Scientist: The starting design is a nanobody against a PqqD family protein from Emticicia, and the target chain may be a single domain of it.

Target: MYAINENRILLTELGDEGILFDLQTNDYVSLNETLFKIMKGIEQGNNIDAIIEQLCNEFQVSEADCRADVNLALTELEAKTYIVKCVS

Starting nanobody: QVQLQESGGGLVQPGGSLRLSCAASGLTGRTYPMGWFRQAPGKEREFVAMIGPSGGLTDYADSVKGRFTISRDNGKNTVYLQMDSLKPEDTAVYYCAARSGENFLSRRRDDYDSWGQGTQVTVSS

How does it sit on the target?

Colleague: The model cannot place it with confidence, so it begins as our baseline with no dependable contacts. All the structures and binding effects here are computed predictions, and none should be taken as an experimental result. Residues are numbered sequentially along each chain, without an antibody numbering scheme.

Scientist: What does L105F, in the nanobody's CDR3, do?

Colleague: It scores about level with the baseline. The phenylalanine rests against the target's Asn32, whereas the leucine has no reliable placement. That contact brings no apparent advantage, so Leu105 stays.

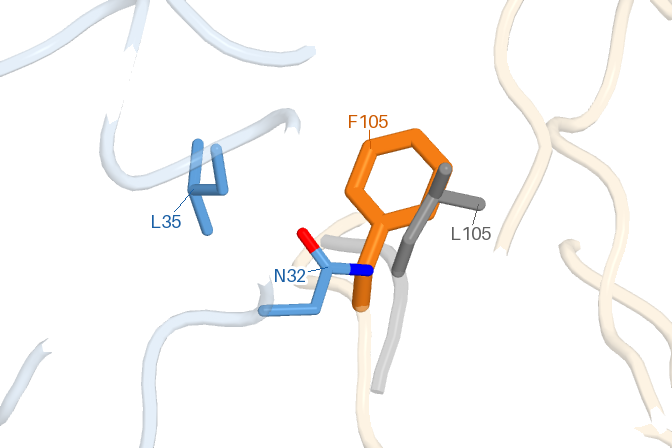
L105F near the target's Asn32 and Leu35, with the old side chain in gray, the new one in orange and target residues in blue. The close-ups each come from a single predicted structure, whose polar contacts are dashed; the text goes by what most predictions agree on, which may be fewer bonds.

Scientist: And R108T, further along the same loop?

Colleague: By the model, binding is about as likely as before. A long, positive side chain gives way to a short, neutral one, but the nanobody finds no definite position with either.

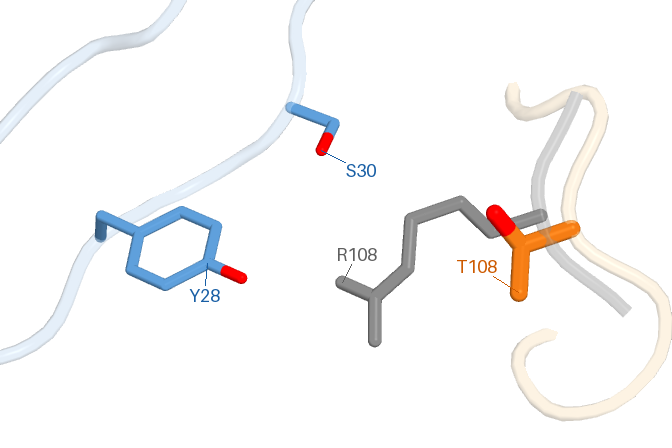
R108T, shown with the target's Tyr28 and Ser30.

Scientist: What about L57I, in CDR2?

Colleague: The score is essentially unchanged. Isoleucine keeps the size and greasiness of leucine while branching closer to the backbone. The complex remains unresolved, which leaves no contacts to compare.

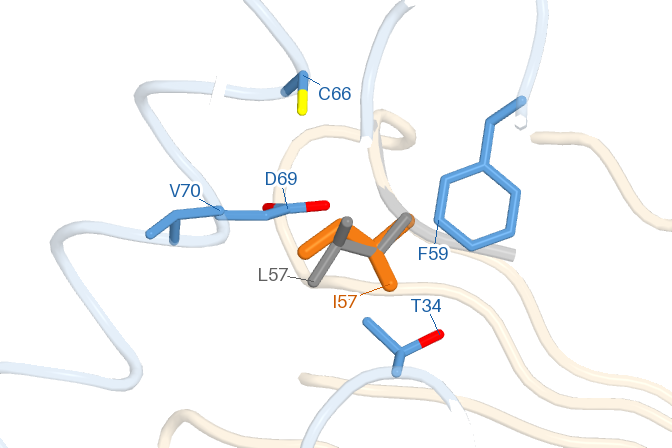
L57I among the target's Thr34, Phe59, Cys66, Asp69 and Val70.

Scientist: How does G55T fare, also in CDR2?

Colleague: That variant is inferior by the score. Neither version docks convincingly, so contacts cannot explain it. Glycine allows backbone angles that threonine finds difficult, and the loop may need that freedom.

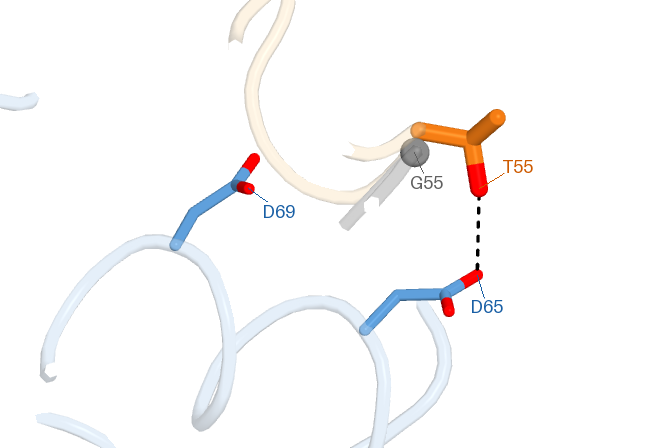
G55T beside the target's Asp65 and Asp69.

Scientist: And its neighbour, with G56V?

Colleague: The model makes this one less likely to bind. Again there is no trustworthy interface to inspect. Valine is branched like threonine, so it might strain or crowd the same turn. Both glycines remain.

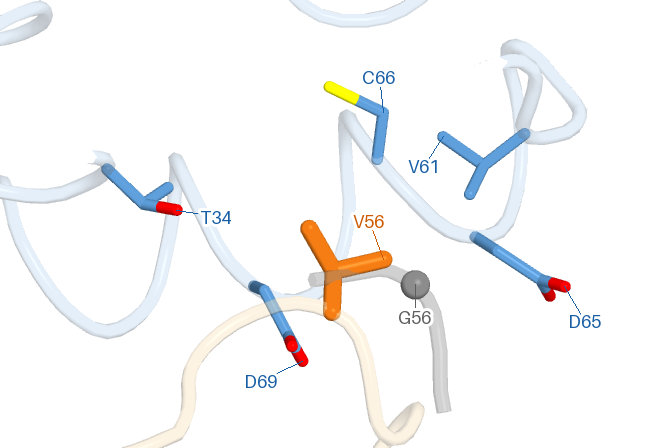
G56V with the target's Thr34, Val61, Asp65, Cys66 and Asp69.

Scientist: Back in CDR3, what comes of R108N?

Colleague: It is neither superior nor inferior by the score. Asparagine offers hydrogen bonding without a charge, yet the placement is as uncertain as with arginine.

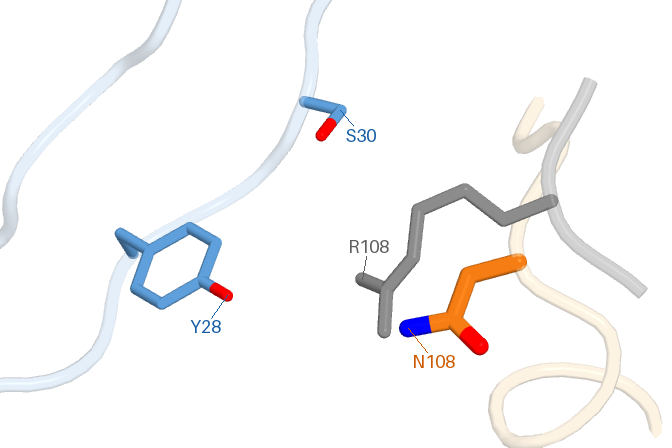
R108N near the target's Tyr28 and Ser30.

Scientist: And R108K, which keeps the positive charge?

Colleague: Once more, the predicted chance of binding hardly moves, and no clear arrangement emerges. Threonine, asparagine and lysine all behave like arginine, suggesting that position 108 is not what limits this design. The baseline is still the starting sequence.

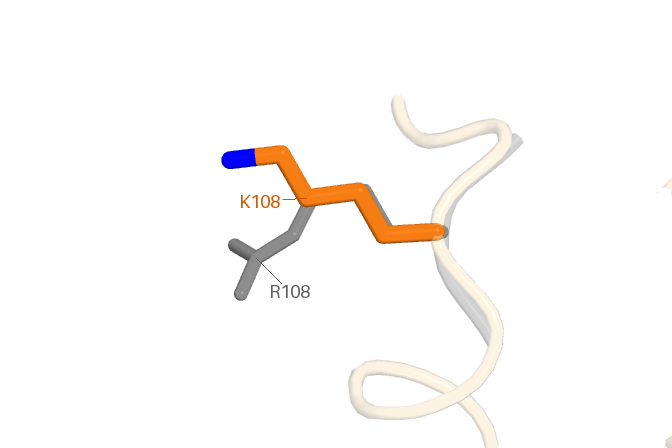
R108K, with the old binder laid onto the new pose and no target residue close enough to draw.

Scientist: What happens with G52L, in CDR2?

Colleague: The variant is far more likely to bind, by the model, and becomes the baseline. The nanobody now takes up a defined position, with its Leu52 lying against Asp69 in a target helix. Glycine has no side chain to offer there. Leucine cannot pair with the aspartate's charge, so I infer that it contributes shape, filling a space or steadying the loop against the helix.

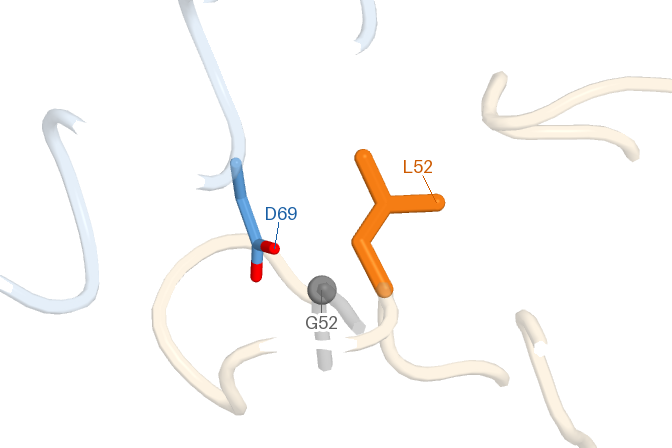
G52L next to the target's Asp69.

Scientist: With Leu52 in place, how does S54L compare?

Colleague: It is far inferior by the score. The baseline's Ser54 touches the target's Asp65 and hydrogen bonds to Asp69 through both its backbone and its side chain. With leucine, the model loses its reliable placement. A small hydroxyl suits this acidic patch, while leucine probably crowds the carboxylates without giving them a partner.

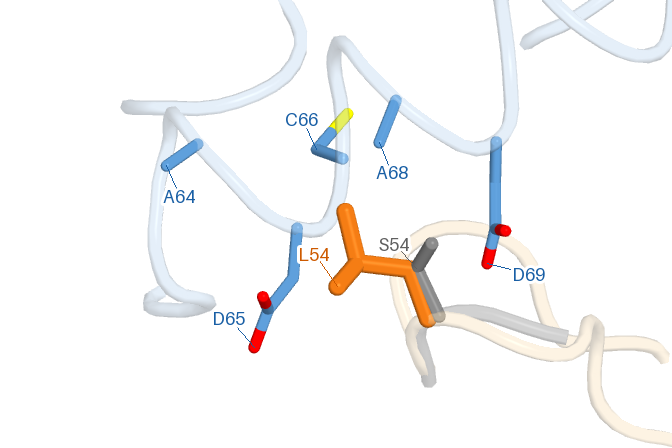
S54L laid onto the earlier design's pose, with the target's Ala64, Asp65, Cys66, Ala68 and Asp69.

Scientist: What about L52Y?

Colleague: Binding becomes much less likely, according to the model. Tyrosine still lies against the target's Asp69, but contacts elsewhere shift. The nanobody's Thr58 moves its backbone hydrogen bond from the target's Asn32 to Thr34, and the nanobody's Asn103 loses touch with the target's Leu72. The ring may be too bulky, nudging both loops out of place. Leucine, between glycine and tyrosine in size, stays.

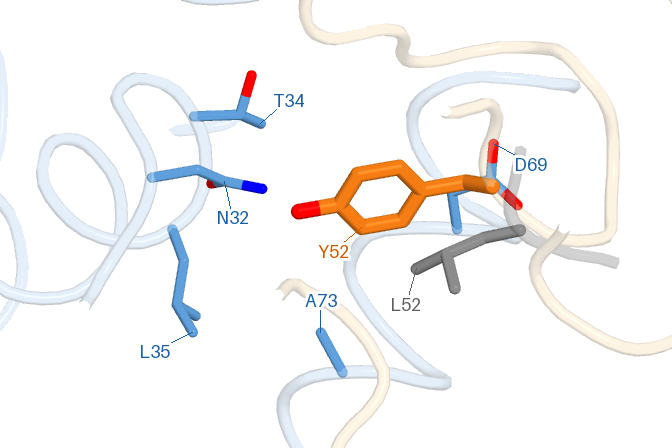
L52Y surrounded by the target's Asn32, Thr34, Leu35, Asp69 and Ala73.

Scientist: How does the loop take G55P?

Colleague: By the score, this variant is far inferior to the baseline. The nanobody's Gly55 makes a backbone hydrogen bond to the target's Asp69, and with proline the complex is no longer well defined. Proline has no backbone NH to donate and restricts the chain's angles. Together with the threonine result, that suggests the turn depends on glycine's flexibility as well as its NH.

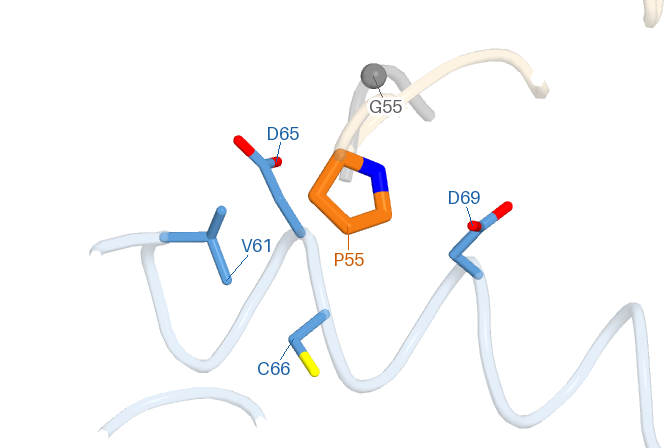
G55P with the target's Val61, Asp65, Cys66 and Asp69.

Scientist: And D59G, toward the end of CDR2?

Colleague: The model rates it far less likely to bind. The nanobody's Asp59 sits against Asn32 in a target loop, and without its side chain the docking becomes uncertain. Glycine may both remove a useful polar surface and loosen the backbone, though one substitution cannot separate those effects.

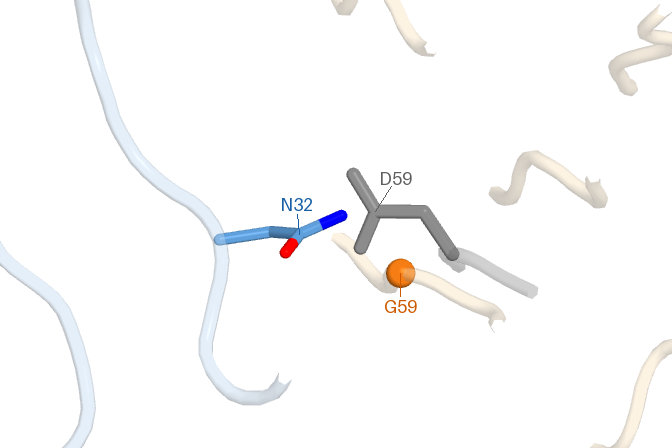
D59G beside the target's Asn32.

Scientist: Turning to CDR3, what does N103E do?

Colleague: It comes out far inferior by the score. The baseline's Asn103 contacts the target's Leu72 and Glu76, with a backbone hydrogen bond to the latter. The glutamate variant has no dependable placement. A longer, negative side chain right beside Glu76 plausibly brings repulsion that neutral asparagine avoids.

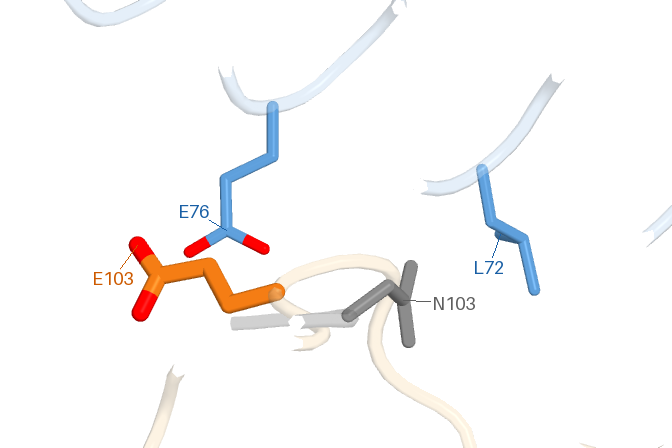
N103E near the target's Leu72 and Glu76.

Scientist: What about L105W?

Colleague: This variant is more likely to bind, by the model, and takes over as the baseline. Leucine touches only the target's Leu35, while tryptophan spreads across Thr34, Leu35 and Ala73, reaching two helices. Elsewhere, the nanobody's framework Lys65 gains a salt bridge to the target's Glu33.

There are losses too. The nanobody's Thr58 gives up its backbone hydrogen bond to the target's Asn32, Phe104 its contact with the target's Val29, and Arg107 its salt bridge to the target's Glu17. The broad ring's coverage of a mostly nonpolar patch probably helps outweigh them.

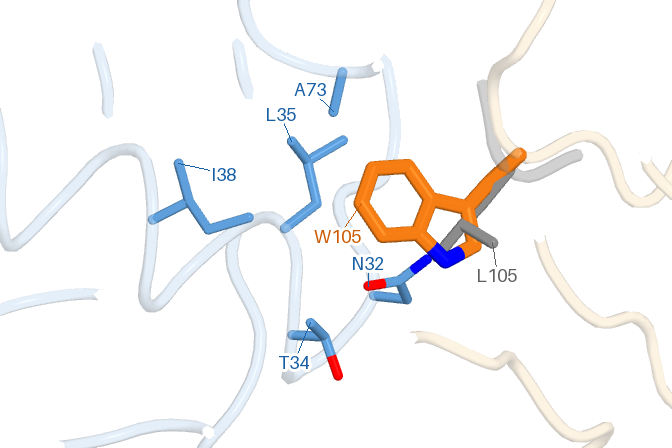
L105W among the target's Asn32, Thr34, Leu35, Ile38 and Ala73.

Scientist: With Leu52 and Trp105 carried forward, how does F104K do?

Colleague: Its predicted likelihood of binding is far lower. The nanobody's Phe104 nestles among the target's Leu35, Ala73, Glu76, Leu77 and Lys80, and lysine leaves the model unsure where the nanobody belongs. Although Glu76 might seem a partner for it, the site is largely hydrophobic, and burying a charge there near Lys80 is likely to be costly.

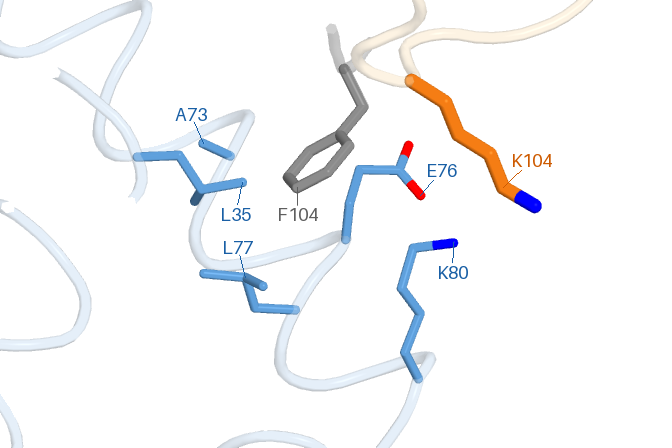
F104K laid onto the earlier design's pose, with the target's Leu35, Ala73, Glu76, Leu77 and Lys80.

Scientist: And the uncharged F104Q?

Colleague: That is also far inferior by the score, and again no clear complex forms in the model. Charge alone therefore cannot account for both results. Lysine and glutamine each replace a flat, nonpolar ring with a flexible, polar-tipped chain, so the lost hydrophobic fit is the likelier common cause.

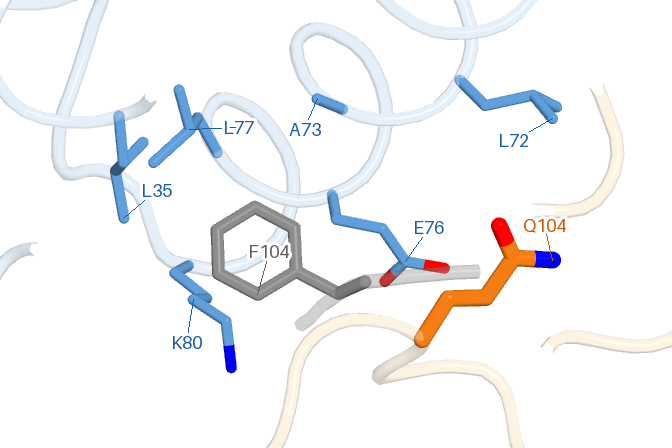
F104Q laid onto the earlier design's pose, with the target's Leu35, Leu72, Ala73, Glu76, Leu77 and Lys80.

Scientist: What does W105F give?

Colleague: The model finds it much less likely to bind than the baseline. Phenylalanine keeps the contacts with the target's Thr34 and Leu35 but no longer reaches Ala73. The nanobody's Arg107 regains its salt bridge to the target's Glu17, while Ser54 loses its contact with the target's Asp65. Phenylalanine is also no improvement on leucine in the starting design, so an aromatic ring alone seems insufficient. Tryptophan's reach to Ala73 may be what counts, though the contacts do not fully explain so large a drop.

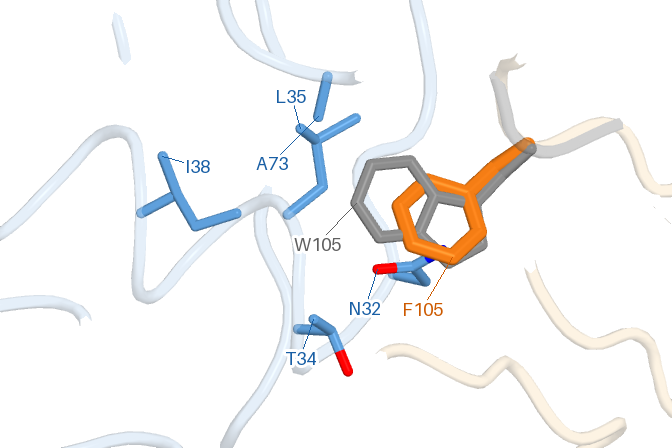
W105F with the target's Asn32, Thr34, Leu35, Ile38 and Ala73.

Scientist: Where does that leave the design?

Colleague: The best overall carries G52L and L105W. It is far superior to the start by the score, and its interface is predicted with confidence.

Final nanobody: QVQLQESGGGLVQPGGSLRLSCAASGLTGRTYPMGWFRQAPGKEREFVAMILPSGGLTDYADSVKGRFTISRDNGKNTVYLQMDSLKPEDTAVYYCAARSGENFWSRRRDDYDSWGQGTQVTVSS

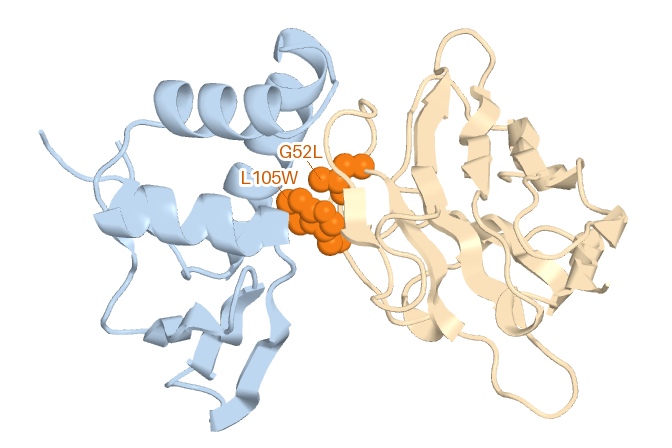
The whole final complex, with the target in pale blue, the binder in pale orange and the side chains that differ from the start as orange spheres.

Scientist: So what does this target want from a binder?

Colleague: The predictions favor two neighbouring grips on its helices. The first centres on the target's Asp69, which takes backbone hydrogen bonds from the nanobody's Ser54, Gly55, Gly56 and Leu57, plus one from the serine's side chain. That argues for a small hydroxyl at 54 and glycines at 55 and 56. A medium-sized aliphatic residue is favored at 52. Around these, the nanobody's Pro53 touches the target's Leu72, its Leu57 rests on Thr34, Asp69 and Val70, and its Asp59 meets Asn32.

The second grip is mainly hydrophobic. The model prefers phenylalanine at 104, against the target's Leu35, Ala73 and Leu77, and tryptophan at 105, spanning Thr34, Leu35 and Ala73. Beside them, neutral Asn103 suits the target's Glu76.

Charges line the edges, where the nanobody's Glu102 pairs with the target's Lys80, and its Lys65 with Glu33. Its Glu102 and Asp62 also lie near like charges, the target's Glu76 and Glu17 respectively, but no variant tests whether that matters.

The predictions advise against a large ring or glycine at 52, a greasy side chain at 54, branched residues or proline in the glycine turn, and stripping the side chain from 59. In CDR3, they disfavor a negative charge at 103, polar replacements at 104, and trading the tryptophan at 105 for leucine or phenylalanine.